# Mutational analysis of a minibinder interface

The target is a secretion system C-terminal sorting domain-containing protein from Bacteroidota.

Target sequence: MKLLYKIFLLAMLPLGFMVQDVKAQNVEQQRTLSTSDKKMIAYPIPANSAVYFKISVALRNEAKTVELVNVIGKTVAIQNINADGNDIVFGGLNQLPEGIYIGVMKNTEGKIIQTTKLMIQH

Starting minibinder sequence: SPSPKEAFFKLIKKYADKLGVRKYKDKDGNTIYEITIKEKGITLKIPEDASPDKYELFYYMLEELLQN

Predicted structure:
């Protein structure tokens, strides 16, 4: 009898808490996922002929593409994010000018959700 | 909330001591903003009449490049 009461209390508390937290947490959770749990890391830095993007699990659920963008805002390469969990790779970078580039991750709506900088040196 | 263009120039004003800003017309008569990150020697160029999506991209690019 007492054990079943504790189980019901535990179940009722998360359910009510989840409903309220889902509305408030959707706003704060998006900010938290943007700043703490959502990461994209480019390596190596500097990159020579290829660069890899390591992407957190949280980002892979939202992400569609990663673009390499130069400092004039031109997309020079694009890769789809696949479900296999492997790092995203851009090869053939020796054909690109040396310098700073930005990796730009977009969701299915084309909205930017993450960026990271990288250096290309040959 | 501000437009992407307003947000971009607000960011430039916020970090004005770290940035060089130049404005000129290109050969086609387009007004170009040239933003230099002094510490890194990196220069961004954006047309004044760029789309909201381009201003949003440049906002994130500038924010990223201002980080160490």
């Amino acid at each position: 009898m007492k054990l079943l009461y504790k189980i019901f209390l535990l179940a009722m508390l998360p359910l009510g808490f989840m409903v309220q937290d889902v509305k408030a947490q959707n706003v704060e959770q998006q900010r938290t996922l943007s700043t703490s749990d959502k990461k994209m890391i480019a390596y190596p830095i500097p990159a020579n002929s290829a660069v890899y993007f390591k992407i957190s699990v949280a980002l892979r659920n939202e992400a569609k593409t990663v673009e390499l963008v130069n400092v004039i805002g031109k997309t020079v390469a694009i890769q789809n994010i696949n479900a296999d969990g492997n790092d995203i790779v851009f090869g053939g970078l020796n054909q690109l000018p040396e310098g700073i580039y930005i990796g730009v991750m977009k969701n299915t709506e084309g909205k930017i959700i993450q960026t990271t900088k990288l250096m290309i040196q040959h | 909330s501000p437009s992407p263009k307003e947000a971009f120039f607000k960011l430039i004003k916020k970090y004005a001591d770290k940035l060089g800003v130049r404005k000129y017309k290109d050969k086609d008569g387009n007004t170009i903003y040239e933003i230099t990150i002094k510490e890194k020697g990196i220069t961004l160029k954006i047309p004044e009449d760029a789309s909201p999506d381009k201003y949003e991209l440049f906002y994130y690019m500038l924010e990223e490049l201002l980080q160490n």

All structures and binding outcomes described here come from computation, and none has been measured.

## Helix 2 and the neighbouring strand

The first candidate, F58M+L65A, is predicted to bind far more weakly than the starting design. In the binder's second helix, F58 originally rests against target I72 and G73, and L65 against target I102. The mutant has no reliable placement. Loss of hydrophobic surface is a plausible cause, but the two mutations cannot be separated.

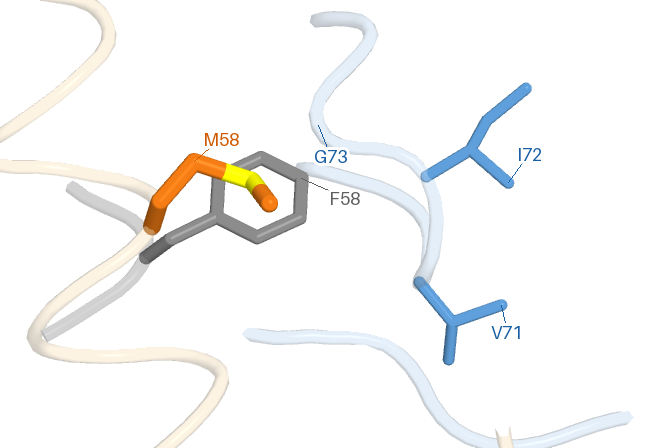
Binder F58M with target V71, I72 and G73, showing the old side chain in gray, the new one in orange and target residues in blue. Here and below, any dashes link polar atoms that lie close in one sampled model; a bond that most other predictions lack is treated as absent in the text.

E64N underperforms the starting design in silico. Binder E64 hydrogen-bonds to target T115 and lies against T116 and K117. The shorter, neutral asparagine keeps the T115 and T116 contacts but loses K117, while binder L65 leaves target I102. Glutamate's reach, its charge or both may matter beside this lysine.

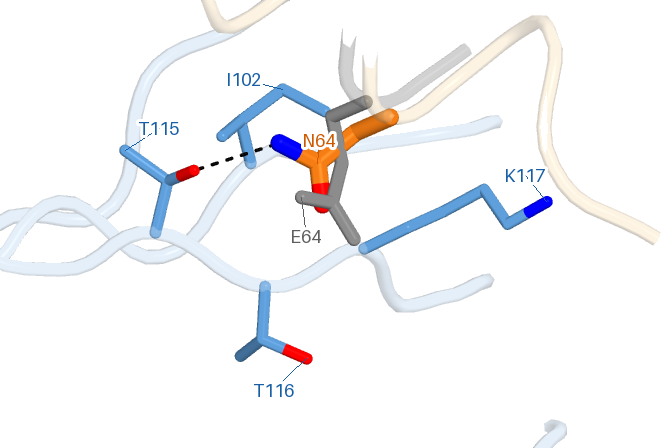
Binder E64N with target I102, T115, T116 and K117.

With T43I+E64W, predicted binding is much weaker. Binder T43, in strand 3, only grazes target V71, whereas E64 engages T115 through K117. No dependable complex emerges. A bulky indole may be a poor substitute for the carboxylate, although T43I could also contribute.

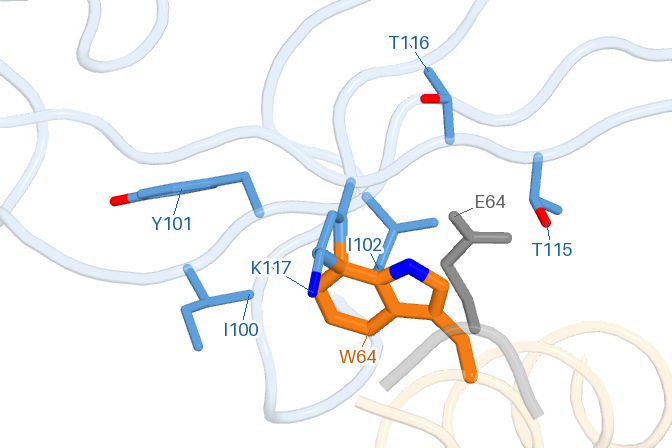
Binder E64W with target I100, Y101, I102, T115, T116 and K117.

K45R+Y60H is predicted to bind more tightly and becomes the incumbent, the design on which further mutations are made. Binder H60 retains the tyrosine's contact with target I112, while R45 gives up the lysine's marginal contact with target V71 and I72. The binder shifts, and its E64 backbone gains a hydrogen bond to target K117. The smaller ring may permit this adjustment, but neither mutation is tested alone.

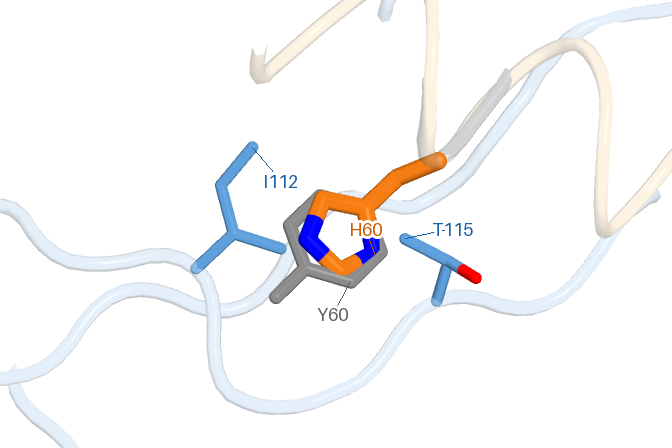
Binder Y60H with target I112 and T115, the old binder superimposed on the new pose.

## The middle of helix 2 and the chain ends

K54N+E64M underperforms the incumbent by a wide margin in silico, and its position on the target is uncertain. Binder K54 had only brushed target I72, but E64 had lain along T115 through K117, hydrogen-bonding at both ends. Methionine offers similar length without a carboxylate, which suggests that length alone is insufficient, subject to any effect of K54N.

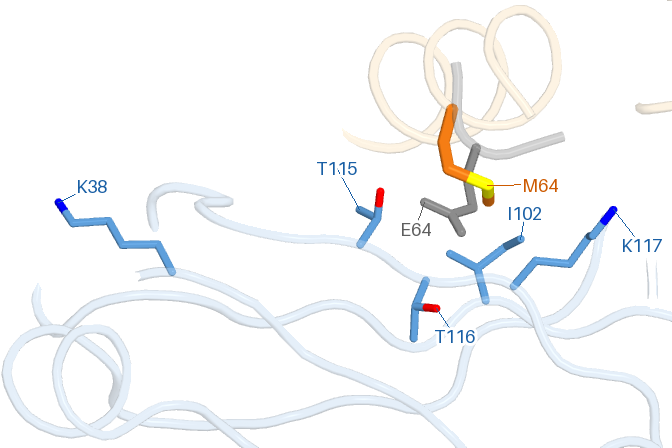
Binder E64M with target K38, I102, T115, T116 and K117.

S1W+H60V is predicted to bind much more weakly. Binder W1 reaches target L4, where serine had no stable partner, and V60 touches target T115 as well as I112. However, the hydrogen bond from the binder's E64 backbone to target K117 disappears. The added nonpolar contact apparently does not compensate.

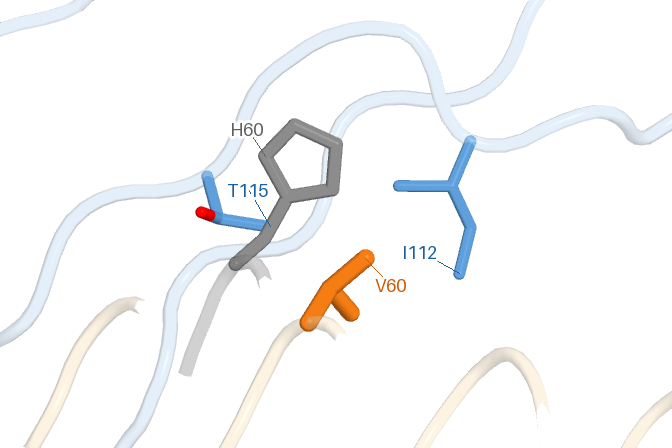
Binder H60V with target I112 and T115.

For E63I+E64K, the prediction is weaker binding. Binder position 63 has no lasting target contact in either form. K64 stays against target T115 and T116 and hydrogen-bonds to the T115 backbone, but loses every interaction with K117, as might be expected when two positive side chains are neighbours.

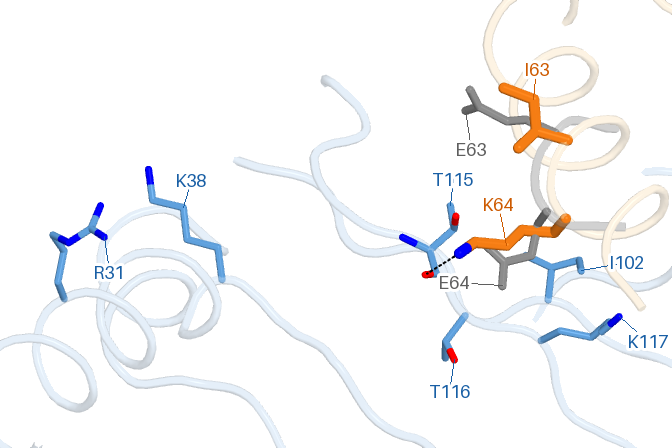
Binder E63I+E64K with target R31, K38, I102, T115, T116 and K117.

K10E+M61W greatly underperforms in silico. Binder position 10, in helix 1, remains outside the interface. M61 had rested on target V71 and G73, whereas tryptophan spreads over N70, V71 and I100 through I102 and hydrogen-bonds to the N70 backbone. Meanwhile, binder E64 loses its packing against target K117 and its bond to that residue's backbone. The large ring may gain its contacts at the expense of those one helical turn away.

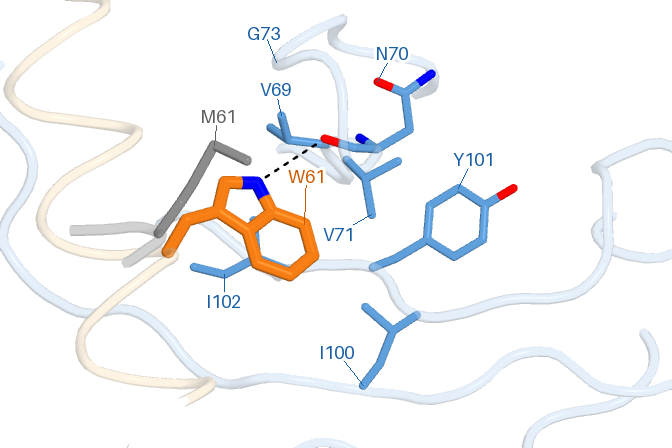
Binder M61W with target V69, N70, V71, G73, I100, Y101 and I102.

E64N, now made on the K45R+Y60H background, is predicted to bind far more weakly. Asparagine hydrogen-bonds to target T115, including its backbone, but lacks the glutamate's packing and its bonds to K117. The penalty is larger than on the starting design, perhaps because E64 now has more interactions to lose.

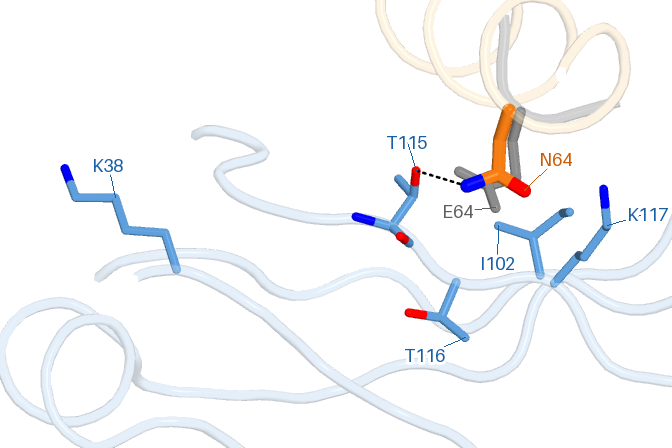
Binder E64N with target K38, I102, T115, T116 and K117.

E56L sharply weakens predicted binding. Binder E56 only skims target I112, and leucine finds no stable partner. Elsewhere, binder L57 loses target I112 and the E64 backbone loses its bond to target K117. The effect seems indirect, since the glutamate's own contact does little to explain its size.

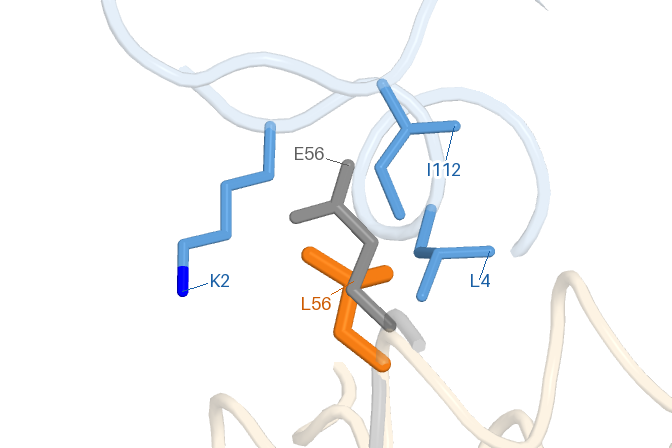
Binder E56L with target K2, L4 and I112.

At the binder's C terminus, Q67W+N68Y underperforms in silico. The Q67 backbone had hydrogen-bonded to target K117, which W67 merely grazes. Y68 improves on the asparagine's faint contact by lying against target I100 and K117, yet binder E64 loses its hydrogen bonds to K117. Aromatic packing appears to be a poor exchange for these polar interactions.

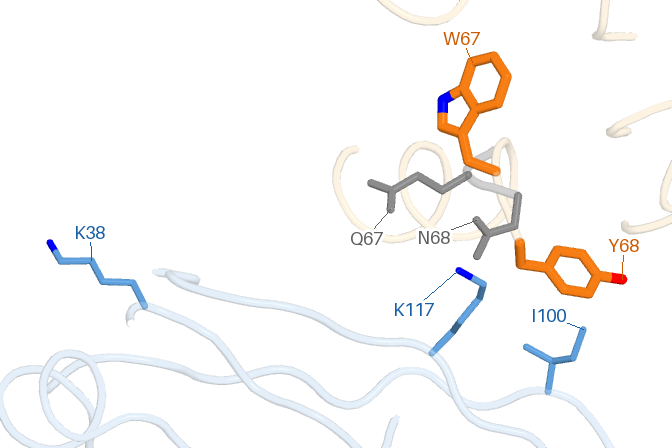
Binder Q67W+N68Y with target K38, I100 and K117.

## Along helix 2 and out to helix 1

K54R outperforms the incumbent in silico and is carried forward. Where lysine only brushed target I72, arginine hydrogen-bonds to the G73 backbone, plausibly because its longer side chain brings a donor within reach of the loop. Packing also rearranges: binder K40, I42 and H60 gain target I100, V71 and T115, respectively, while binder L44, L57 and F58 lose V71, G73 and I72.

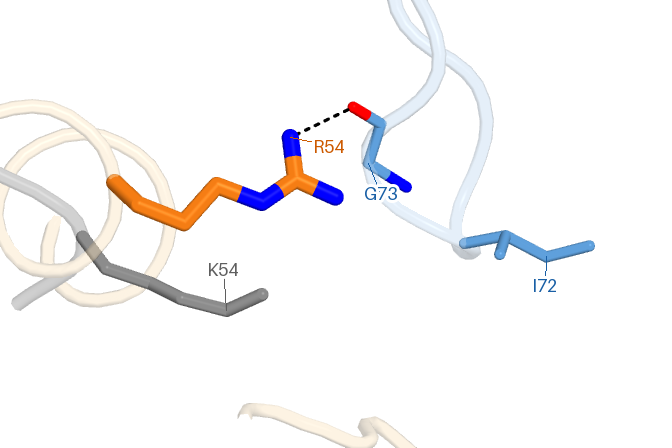
Binder K54R with target I72 and G73.

E64Y is predicted to bind far more weakly than this new incumbent. The glutamate had fitted against target I102, T115 and T116, hydrogen-bonding to T115 and, through its own backbone, to K117. With tyrosine, no trustworthy arrangement is found. As a single mutation, this directly supports the inference that a large aromatic side chain suits the site poorly.

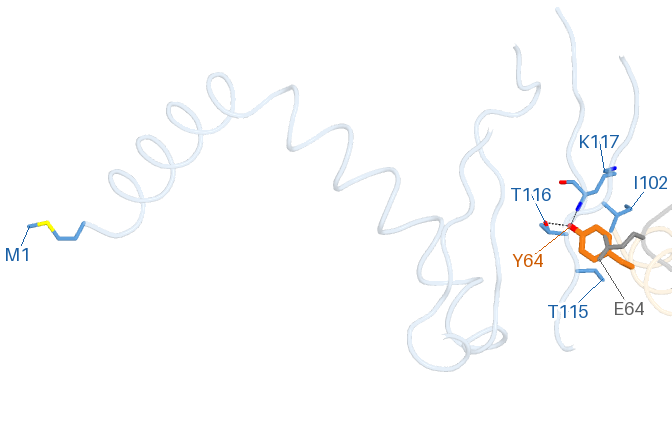
Binder E64Y with target M1, I102, T115, T116 and K117.

Y15F leaves predicted binding essentially unchanged and is not retained. Neither ring at this helix 1 position holds a contact with the target, so removing the hydroxyl has little apparent bearing on the interface.

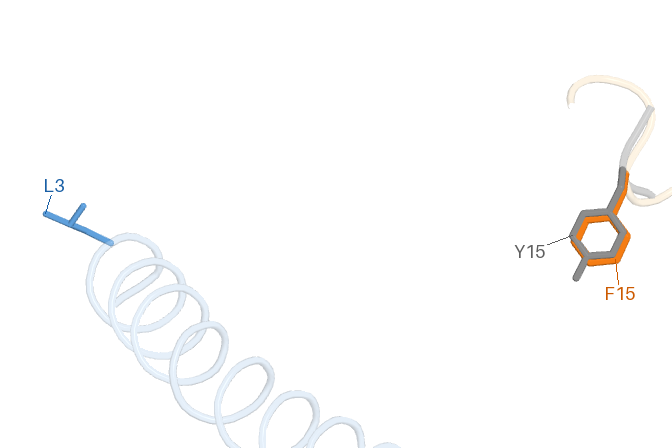
Binder Y15F with target L3.

L57I underperforms markedly in silico. Leucine contacts target I112, and isoleucine adds V69 and V104 as the binder moves. Binder D53 gains a salt bridge to target K106, but binder K40, I42 and M61 lose target I100, V71 and G73, respectively. Branching close to the backbone may change how the helix sits, at a cost that the new contacts do not repay.

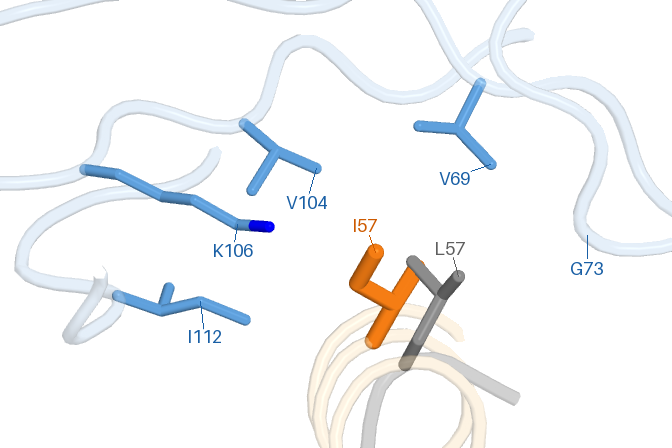
Binder L57I with target V69, G73, V104, K106 and I112.

Much weaker binding is predicted for E56F. The glutamate lay at the fringe of target K111 and I112, whereas phenylalanine settles onto I112. The binder shifts, its K40 and L65 leave target I100, and its E64 backbone loses the bond to target K117. Both hydrophobic replacements of E56 thus sacrifice that bond, and both remove a charge that may complement target K111.

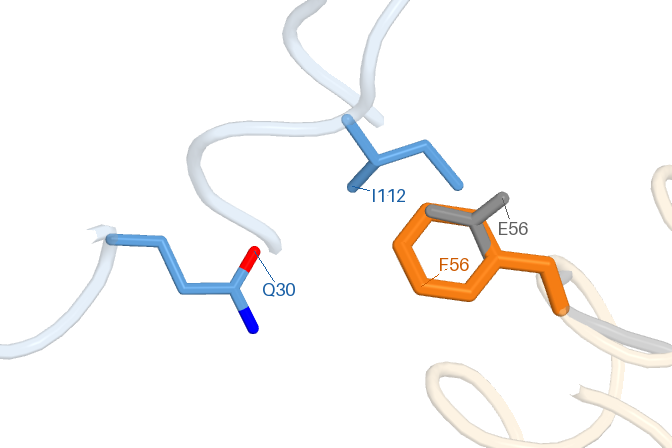
Binder E56F with target Q30 and I112, the old binder superimposed on the new pose.

L57F+E64Y falls far below the incumbent in silico and cannot be placed with confidence. It replaces both the leucine against target I112 and the glutamate bonded to target T115. Because E64Y alone carries a large penalty, little can be learned about L57F.

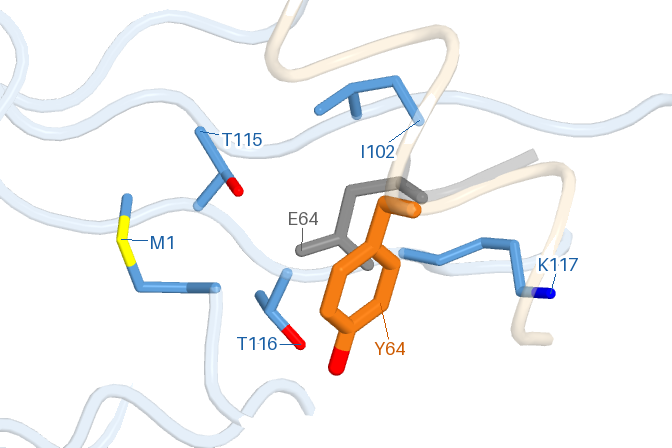
Binder E64Y with target M1, I102, T115, T116 and K117, the variant superimposed on the earlier design's pose.

F58W is predicted to bind more weakly. Binder F58 lies against target G73, whereas tryptophan makes only glancing contact with I72, and binder L57 takes up G73 instead. Glycine leaves the loop backbone exposed, and the smaller ring may fit that surface better.

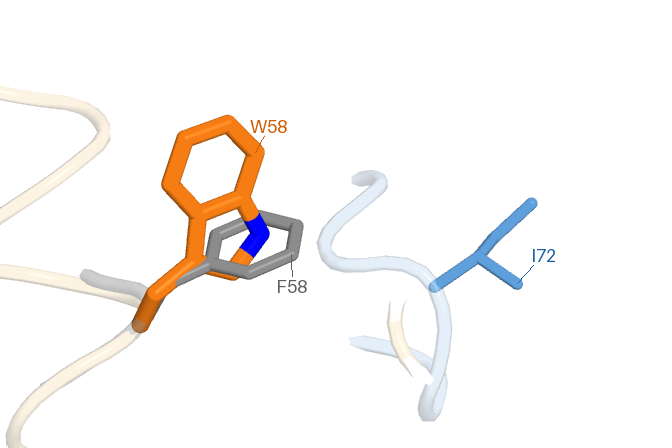
Binder F58W with target I72, the old binder superimposed on the new pose.

E63F outperforms the incumbent in silico and is kept. Neither glutamate nor phenylalanine at this helix 2 position maintains a target contact, so the contacts do not explain the gain.

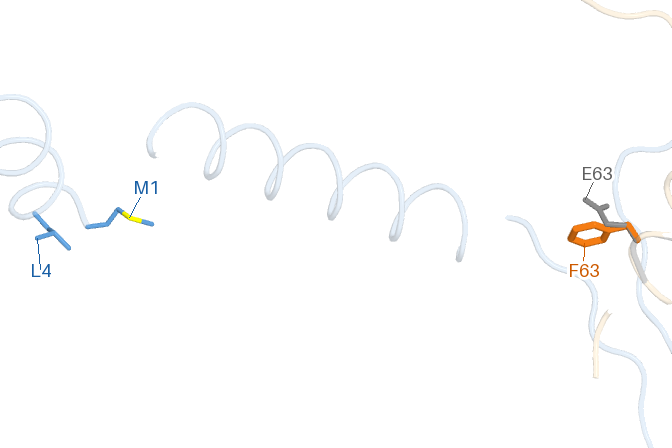
Binder E63F with target M1 and L4.

## The interface as a whole

The best design is K45R+K54R+Y60H+E63F. It is predicted to bind far more tightly than the starting design, with a confidently modelled interface.

Final minibinder sequence: SPSPKEAFFKLIKKYADKLGVRKYKDKDGNTIYEITIKEKGITLRIPEDASPDRYELFYHMLFELLQN

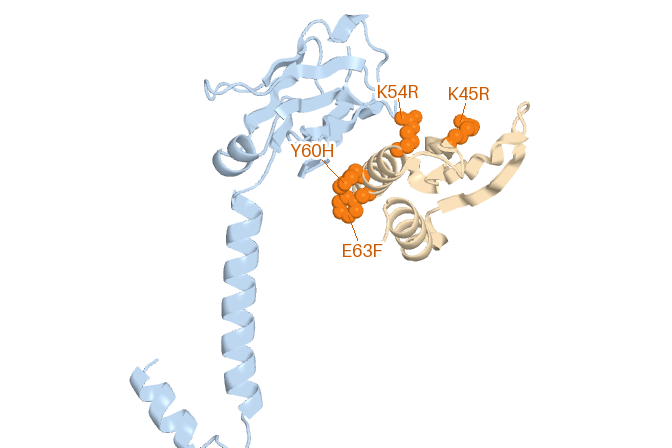
The whole final complex, with the target in pale blue, the binder in pale orange and side chains that differ from the start as orange spheres.

The predictions favor a binder helix with a hydrophobic face and polar anchors at either end. At one end, arginine at position 54 bonds to the backbone of target G73, and E56 forms a salt bridge with target K111 in the final model. At the other, glutamate at position 64 bonds to target T115, while the backbones of binder residues 64, 67 and 68 engage target K117. Every candidate that replaces E64 underperforms in silico.

Along that face, the favored side chains are moderate in size: leucine at 57 against target V69 and I112, phenylalanine at 58 against G73, histidine at 60 against I112 and T115, methionine at 61 against V71 and G73, and leucine at 65 against I100. The evidence for positions 60, 61 and 65 comes only from paired mutations. Binder K40 and I42 add flanking contact with target I100 and V71, and phenylalanine is preferred to glutamate at 63 for reasons that remain unclear.

The predictions argue against hydrophobic residues at 56, isoleucine at 57, tryptophan at 58 and, less certainly, tryptophan at 61 or large aromatics at the C terminus. Overall, they favor preserving the hydrogen bonds around target T115 and K117 over adding packing that disturbs them.